# Changes to a nanobody against a PucR helix-turn-helix protein

The target was a PucR C-terminal helix-turn-helix domain-containing protein from Arthrobacter.

Target sequence: MDGRDDIAGILAHDAEQQTDYLVTLRSYLATSGSTSAMAAGLHVHNNTVRYRLACLGKDFCIDLVDPQTRLWLWLRITTMDLAPKATAGLVIH

Starting nanobody, numbered sequentially along the chain: EVQLVESGGGVVQPGGSLRLSCAASGSTLNIVAMAWYRQAPGKQRELVALIANNGRTVSADSVKGRFTISRVNAKDTVYLQMNSLRPEDTALYYCYMMKLTLWERQRYWGQGTLVTVSS

The predicted pose of the binder on its target:
Amino acid sequence: MDGRDDIAGILAHDAEQQTDYLVTLRSYLATSGSTSAMAAGLHVHNNTVRYRLACLGKDFCIDLVDPQTRLWLWLRITTMDLAPKATAGLVIH
Amino acid sequence: EVQLVESGGGVVQPGGSLRLSCAASGSTLNIVAMAWYRQAPGKQRELVALIANNGRTVSADSVKGRFTISRVNAKDTVYLQMNSLRPEDTALYYCYMMKLTLWERQRYWGQGTLVTVSS
């Protein structure tokens, strides 16, 4: 897994197990780690957010509190959202 | 709003090849992955192969080296090239698309295309 795209692994896990890890990671990064904002936007309890973040960090070996890890993950998720199709038109979020 | 239409299924002898295709219509915004799943009679639906929008792929161990997922026209069409087919590959094959917004994962399924591997 060293040097591998962890995002592709999370996508495969979400597809295989029908989980919500990628959306959880994306919202964590976009809200700068605000669990209350995540809970409101995801329509879940704060404890559910904390549980999902703990599982995400453990299952994919991601240090979510490390600022460089967060920056790198955000760039990769943002790049995935703006993949080749997006360069042909506007990306609206 | 998105529709997925699979094609390319059929009957093939063991050792043969088939190519499945999936055409997506509707909005292509926020697509993060497309994939193929299959479901054999009496079994659970399982992931066969996935391609992320950045081109990286993941495949099930049972098809590794035999099946290849690919994409053309920037996520509008995905293919599953199936080589060295075995009777245990007999299943209904579904196209799948995942979109991701800030708060929501959206999932889309095709209707399935039947692959039968038999003498």
């Amino acid at each position: 897994m060293d040097g591998r795209d962890d995002i592709a692994g999370i996508l495969a896990h979400d597809a295989e197990q029908q989980t919500d890890y990628l959306v959880t990671l994306r919202s964590y990064l976009a809200t700068s780690g605000s669990t209350s904002a995540m809970a409101a936007g995801l329509h879940v309890h704060n404890n559910t957010v904390r549980y999902r973040l703990a599982c995400l960090g453990k299952d994919f070996c991601i240090d979510l509190v490390d600022p460089q890890t967060r920056l790198w993950l955000w760039l990769r998720i943002t790049t995935m959202d703006l993949a080749p199709k997006a360069t042909a038109g506007l990306v609206i979020h | 709003e998105v529709q997925l239409v699979e094609s390319g299924g059929g009957v093939v002898q063991p050792g043969g090849s088939l190519r499945l295709s999936c055409a997506a219509s509707g909005s292509t915004l926020n697509i993060v992955a497309m994939a193929w799943y299959r479901q054999a009679p009496g079994k659970q639906r399982e992931l066969v192969a996935l391609i992320a929008n950045n081109g990286r792929t993941v495949s099930a161990d049972s098809v590794k080296g035999r099946f290849t997922i690919s994409r053309v026209n920037a996520k509008d069409t995905v293919y599953l090239q199936m080589n060295s087919l075995r009777p245990e590959d007999t299943a209904l094959y579904y196209c799948y698309m995942m979109k991701l917004t800030l708060w929501e994962r959206q999932r889309y399924w095709g209707q399935g295309t039947l692959v039968t591997v038999s003498s």

All structures and outcomes here were predicted by computation, and none came from an assay.

## Phenylalanine in place of Leu29

The binder's Leu29, in CDR1, had no lasting contact with the target. With phenylalanine there, the binder was predicted to grip worse than the starting design, which remained the running best. No reliable pose emerged, and the contacts did not explain the loss.

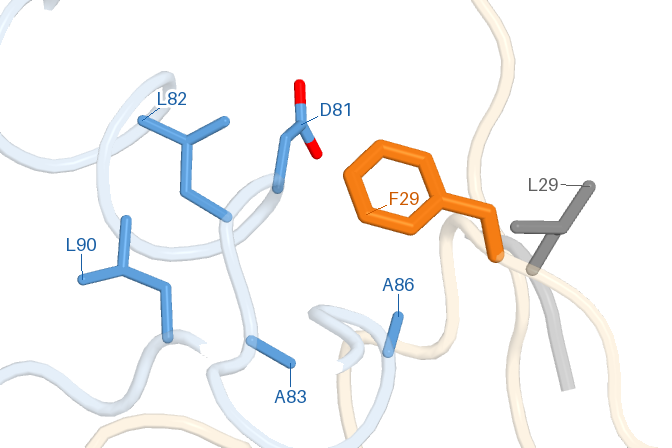
Phenylalanine (orange) in place of the binder's Leu29 (gray), with target Asp81, Leu82 and Ala83 (blue). Only one of the repeated predictions is pictured each time, with dashes for its possible hydrogen bonds; the text goes by what most predictions agree on, which may be fewer bonds.

## Threonine in place of Leu50

Leu50, in CDR2, rested against the target's Leu11. Threonine in its place yielded a looser predicted binder. The pose was uncertain, but a smaller, more polar side chain probably covered that leucine less well.

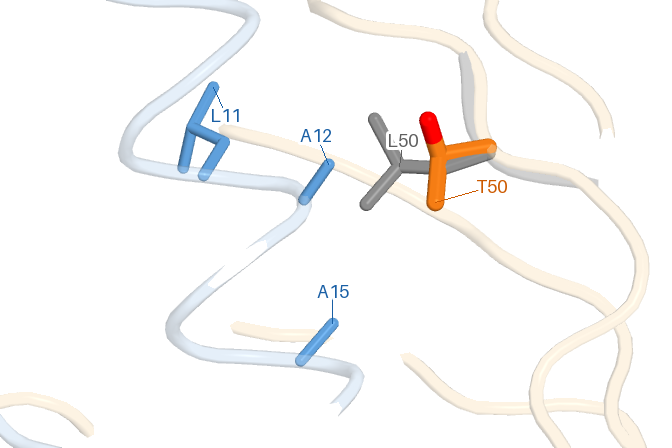
Threonine in place of Leu50, overlaid on the earlier pose, with target Leu11, Ala12 and Ala15.

## Tryptophan in place of Thr101

Thr101, in CDR3, only grazed the target's Val23 and Arg26. The computed verdict on tryptophan was a loss. The variant could not be placed confidently, perhaps because the large ring disturbed the loop.

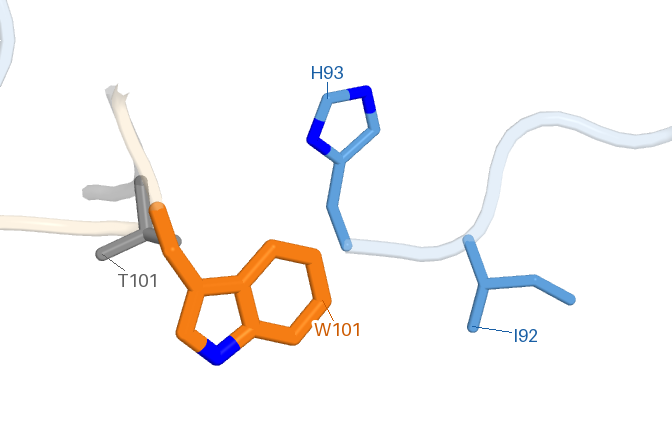
Tryptophan in place of Thr101, overlaid on the earlier pose, with target Ile92 and His93.

## Introducing Thr32, Met53, Gly105 and Tyr107

This variant had threonine in place of Val32, methionine in place of Asn53, glycine in place of Arg105 and tyrosine in place of Arg107. Val32 had touched target Leu11 and Met80, while Asn53 hydrogen-bonded to the Met80 backbone. Arg105 had bonded to the target's Thr19 backbone and Asp20, and Arg107 to its Gln18.

According to the model, these changes likely diminished binding. No dependable pose resulted. Removing several polar links may have hurt, but no single change could be blamed.

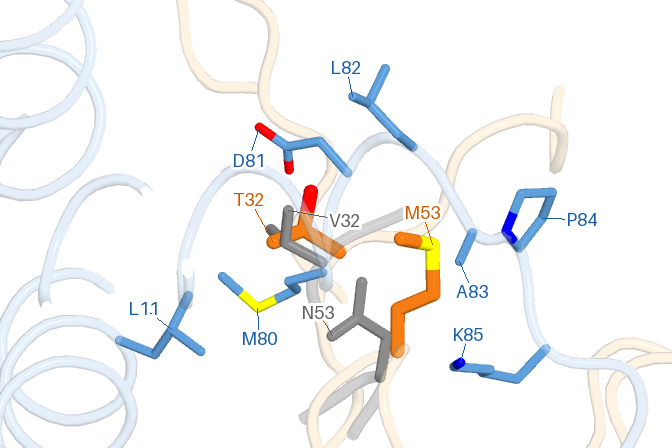
Methionine in place of Asn53 and threonine in place of Val32, with target Leu11 and Met80.

## Introducing Gly56, Ile100, Leu101 and Gly102

Glycine went in place of both Arg56 and Leu102, isoleucine in place of Leu100, and leucine in place of Thr101. Arg56 had formed a salt bridge with target Asp5. The three CDR3 residues had lain along the target helix from Leu22 to Ala30.

With these changes, the binder was predicted to grip worse. Its placement was unresolved, though the glycines plausibly removed contacts and loosened both loops.

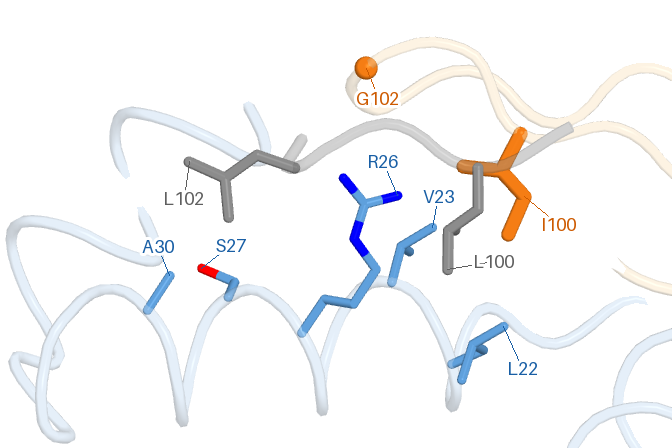
Isoleucine in place of Leu100 and glycine in place of Leu102, with target Leu22, Arg26 and Ala30.

## Introducing Asp56, Ile58, Glu102 and Asp104

Aspartate went in place of both Arg56 and Glu104, isoleucine in place of Val58, and glutamate in place of Leu102. On the target, Asp5 had paired with the arginine, Val23 had brushed the old glutamate, Ala12 had met the valine, and Arg26, Ser27 and Ala30 had supported the leucine.

The set yielded a looser predicted binder. No clear pose emerged, but repulsion between the new Asp56 and target Asp5 was one possible cause.

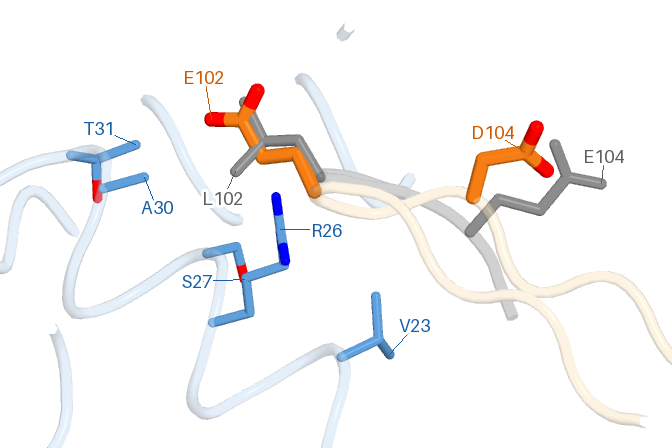
Glutamate in place of Leu102 and aspartate in place of Glu104, overlaid on the earlier pose, with target Val23 and Arg26.

## Lysine in place of Tyr96

Tyr96, at the base of CDR3, lightly touched target Ala15 and Gln18. For lysine, the model's verdict was a loss, leaving the starting design as the running best. The pose was unreliable. The ring may have given support that a flexible, charged chain could not.

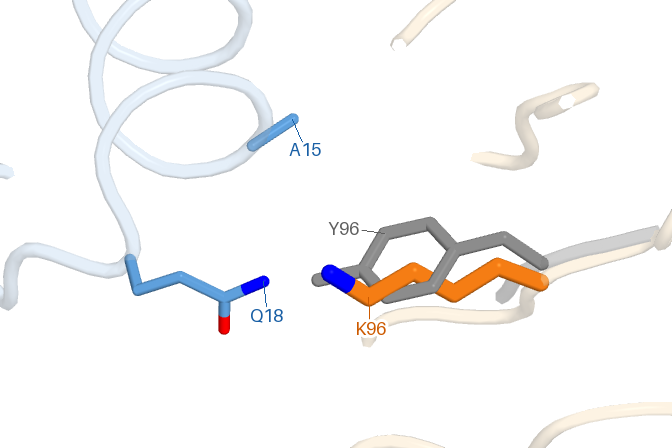
Lysine in place of Tyr96, with target Ala15 and Gln18.

## Glutamine in place of Arg105

Arg105, in CDR3, hydrogen-bonded to the target's Thr19 backbone and formed a salt bridge with its Asp20. By the model's account, glutamine likely enhanced binding greatly, and this variant became the running best.

Gln105 hydrogen-bonded to target Asp14 and to the backbone of target Val23, against which it also packed. The binder's Arg107 took over the links to Thr19 and Asp20. Its Met98 reached target Leu11, although its Leu102 lost target Arg26. The shorter, neutral side chain apparently added hydrogen bonds while a neighbour preserved the charge pair.

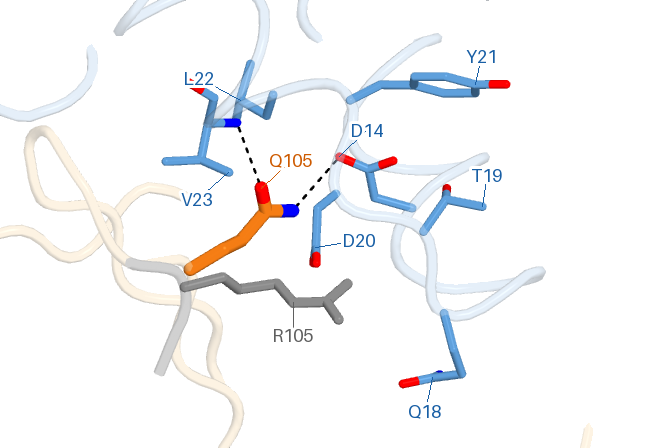
Glutamine in place of Arg105, with target Asp14, Thr19, Asp20 and Val23.

## Aspartate in place of Glu104

Glu104, in CDR3, skimmed target Val23. Aspartate yielded a binder predicted to be about equivalent to the running best, and was not kept. It made the same faint contact, suggesting that the acid's length mattered little.

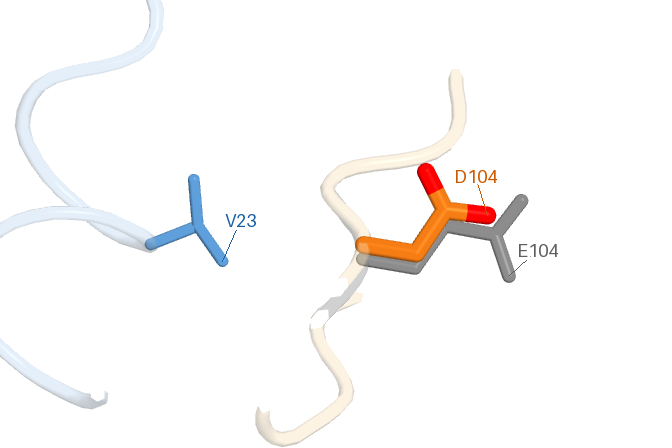
Aspartate in place of Glu104, with target Val23.

## Introducing Gln30, Ile50, Tyr56 and Val107

This variant had glutamine in place of Asn30, isoleucine in place of Leu50, tyrosine in place of Arg56 and valine in place of Arg107. The first two had made only glancing contacts. Arg56 had paired with target Asp5, and Arg107 had bonded to target Gln18, Thr19 and Asp20.

The computed verdict was a large loss. No trustworthy pose remained, and removing two salt bridges was a plausible contributor.

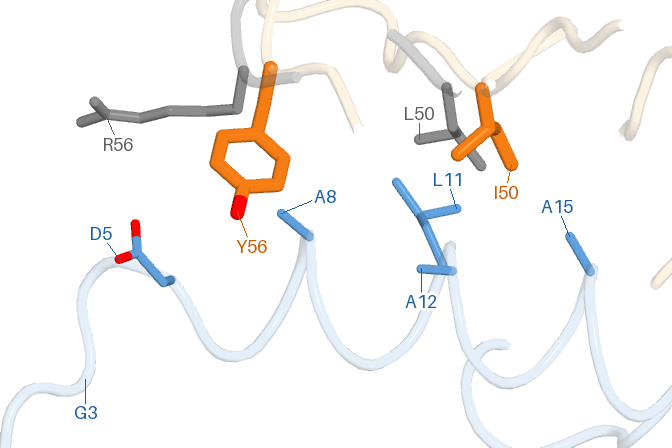
Tyrosine in place of Arg56 and isoleucine in place of Leu50, with target Asp5 and Leu11.

## Introducing Gly30, Ala32, Phe52 and Val102

Glycine went in place of Asn30, alanine in place of Val32, phenylalanine in place of Ala52 and valine in place of Leu102. Asn30 and Ala52 had grazed target Asp81 and Leu11, respectively. Val32 had rested on target Leu11 and Met80, and Leu102 on target Ser27.

The model indicated that these changes likely enhanced binding, and all four entered the running best.

The pose shifted. Phe52, in CDR2, lay against target Ile7, Ala8, Asp81 and Leu82. Ala32 also met Leu82, and Val102 touched target Ser27 and Ala30. Some contacts disappeared, including binder Ala33 with target Leu11 and binder Leu47 with target Glu16. The new ring may have filled space between a target helix and loop, but its contribution was not isolated.

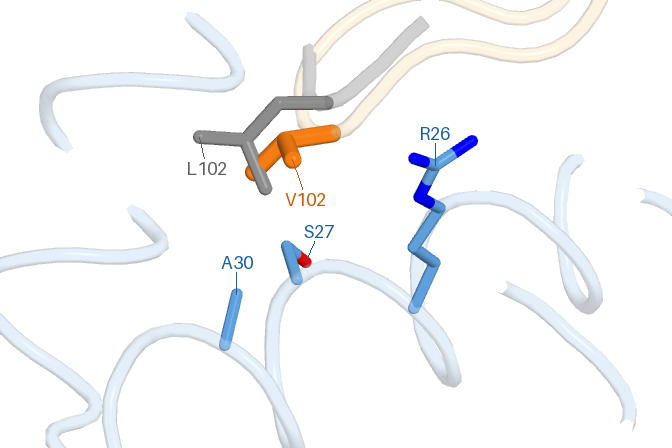
Valine in place of Leu102, with target Arg26, Ser27 and Ala30.

## Glutamine in place of Trp103

Trp103, in CDR3, covered target Ser27, Thr31, Gly41 and Leu42. According to the model, glutamine likely diminished binding. It only brushed target Val23, Gly41, Leu42 and His43, and the binder's Val102 lost its packing too. The broad indole probably both covered this helical surface and steadied its neighbour.

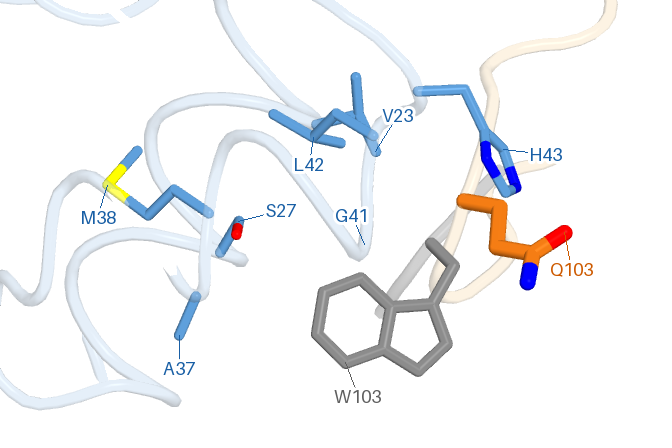
Glutamine in place of Trp103, with target Ser27, Gly41 and Leu42.

## Introducing Val32, Ala52, Leu102 and Arg105

Four starting residues returned: valine in place of Ala32, alanine in place of Phe52, leucine in place of Val102 and arginine in place of Gln105. The outgoing residues had touched the target around Ile7, Asp14, Val23, Ser27 and Leu82.

With these reversals, the binder was predicted to grip far worse. No convincing pose emerged. The loss was consistent with undoing much of both earlier gains.

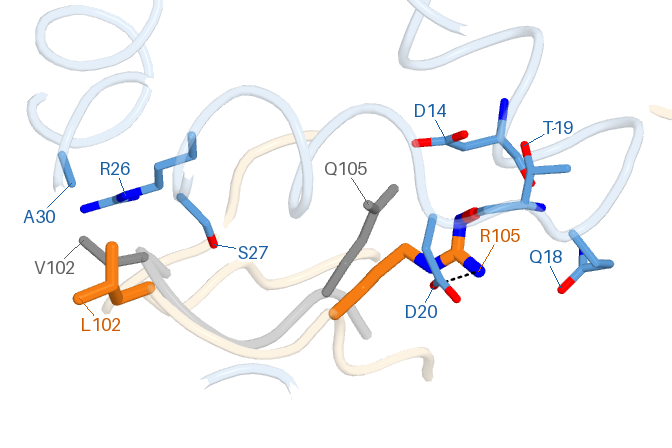
Arginine in place of Gln105 and leucine in place of Val102, with target Asp14, Asp20 and Ser27.

## Introducing Ser29, Tyr53, Ala54 and Lys107

Serine went in place of Leu29, tyrosine in place of Asn53, alanine in place of Asn54 and lysine in place of Arg107. Leu29 had no stable partner. Asn53 had bonded to the target backbone at Asp81 and Ala83, Asn54 had engaged target Met80 and Asp81, and Arg107 had held target Thr19 and Asp20.

Together the changes yielded a tighter predicted binder, which became the running best.

Tyr53 packed against target Met80, while Ala54 made a backbone-to-backbone hydrogen bond with it. Lys107 kept the arginine's links and also touched target Asp14, and the binder's Tyr37 gained a hydrogen bond to target Glu16. A better fit around Met80 may have helped, though the changes came together.

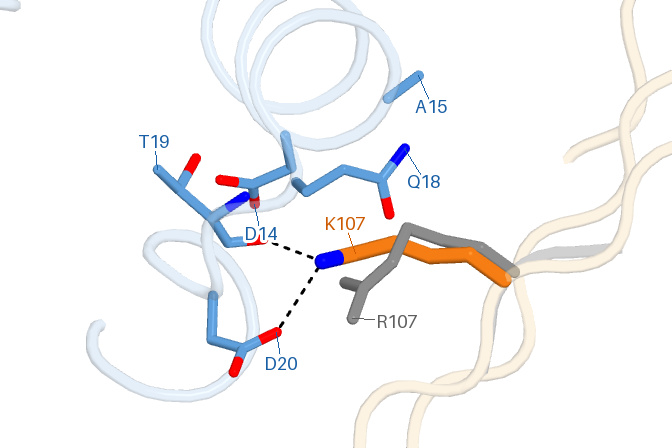
Lysine in place of Arg107, with target Asp14, Thr19 and Asp20.

## Introducing Pro54, Tyr56, Arg100 and Thr102

This variant had proline in place of Ala54, tyrosine in place of Arg56, arginine in place of Leu100 and threonine in place of Val102. Ala54 had bonded to target Met80, and Arg56 had paired with target Asp5 and Asp81, despite the target's nearby Arg76. Leu100 and Val102 had lined the target helix from Leu22 to Ala30.

The predicted verdict was a large loss. The pose was undetermined, and several causes were possible: proline lacks a backbone hydrogen-bond donor, tyrosine lacks the positive charge, and both CDR3 changes put polar groups at packing positions.

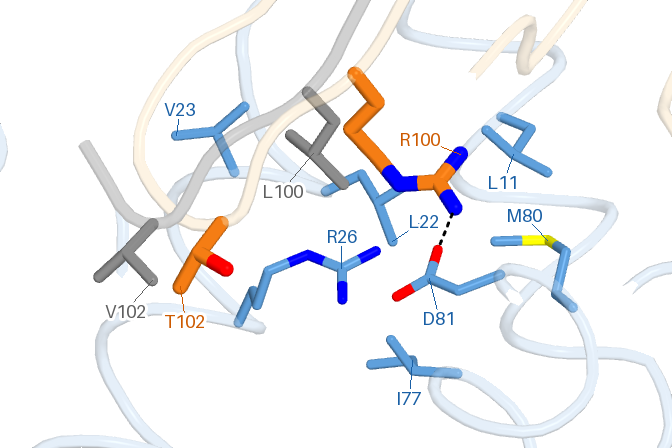
Arginine in place of Leu100 and threonine in place of Val102, with target Leu22, Val23 and Arg26.

## Arginine in place of Tyr96

In the running best, Tyr96 sat against target Ala15. By the model's account, arginine likely diminished binding greatly. The variant had no reliable placement. As with lysine earlier, a long cation seemed a poor substitute for a ring beside this small nonpolar residue.

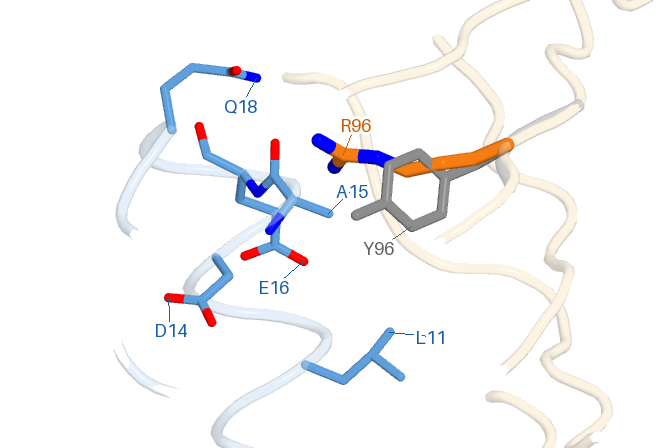
Arginine in place of Tyr96, overlaid on the earlier pose, with target Asp14, Ala15 and Gln18.

## Introducing Ser32, Arg53, Ser96 and Met100

Serine went in place of both Ala32 and Tyr96, arginine in place of Tyr53, and methionine in place of Leu100. Ala32 and Tyr53 had touched target Met80, Tyr96 had met target Ala15, and Leu100 had covered target Leu22, Val23 and Arg26.

With these changes, the binder was predicted to grip far worse. No firm pose was found. Making three packing residues more polar probably contributed.

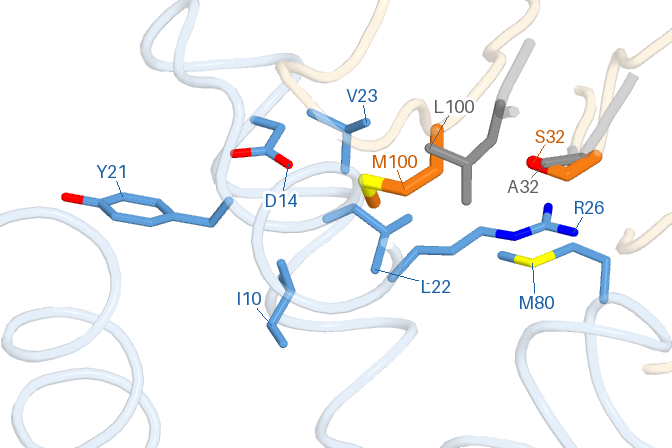
Methionine in place of Leu100 and serine in place of Ala32, overlaid on the earlier pose, with target Leu22 and Met80.

## Asparagine in place of Ala54

Ala54, in CDR2, shared a backbone hydrogen bond with target Met80. Restoring asparagine yielded a far looser predicted binder, so the running best stood. No dependable pose was available to explain this. Asparagine had been accommodated in earlier designs, so its cost probably depended on its surroundings, perhaps the adjacent Tyr53.

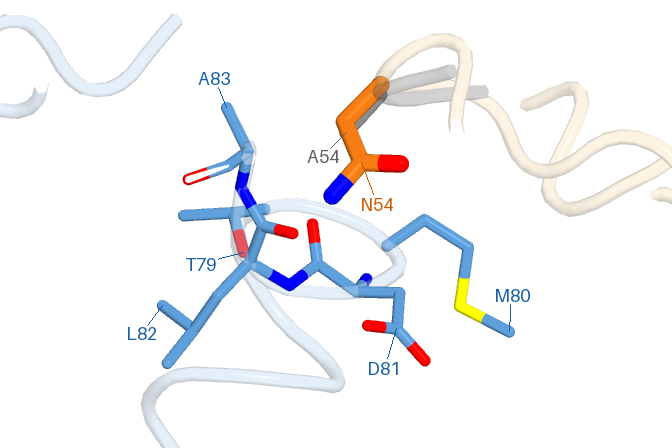
Asparagine in place of Ala54, overlaid on the earlier pose, with target Met80 and Asp81.

## The final design and what the predictions favored

The overall best carried Ser29, Gly30, Ala32, Phe52, Tyr53, Ala54, Val102, Gln105 and Lys107. It was predicted to bind far better than the start, with moderate confidence in its modelled interface.

Final sequence: EVQLVESGGGVVQPGGSLRLSCAASGSTSGIAAMAWYRQAPGKQRELVALIFYAGRTVSADSVKGRFTISRVNAKDTVYLQMNSLRPEDTALYYCYMMKLTVWEQQKYWGQGTLVTVSS

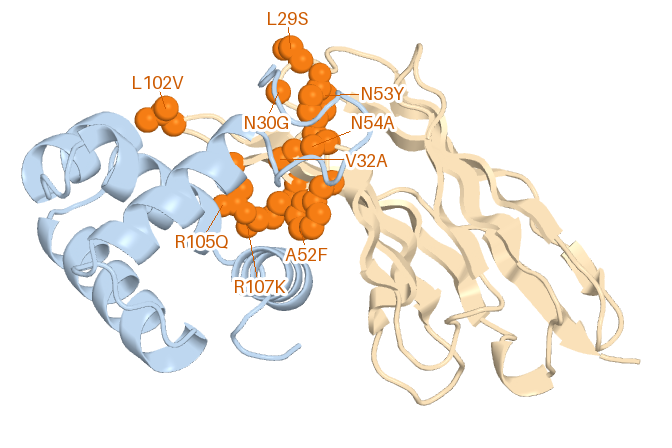
The final complex, with the target pale blue, the binder pale orange and side chains that differ from the start as orange spheres.

In CDR3, the predictions favored hydrophobic side chains against the target's helices: Leu100 and Val102 along the stretch from Leu22 to Ala30, and the broad Trp103 reaching target Leu42. Beside them, they favored neutral Gln105 bonding to target Asp14 and Val23, the only single change to give a gain, with a cation at binder position 107 paired to target Asp20. The binder's aromatic Tyr37 and Tyr96 covered target Ala15, while its Leu50 and Met98 covered target Leu11.

Around the target's Met80 loop, the favored binder combined rings at 52 and 53, small residues at 32 and 54, and Arg56 facing target Asp5 and Asp81. Of these positions, only 54 was tested alone.

The predictions argued against a cation at binder position 96, threonine at 50, glutamine at 103, bulky rings at 29 or 101, and asparagine at 54 in the final loop. Every variant lacking Arg56 also fared worse, though always alongside other changes.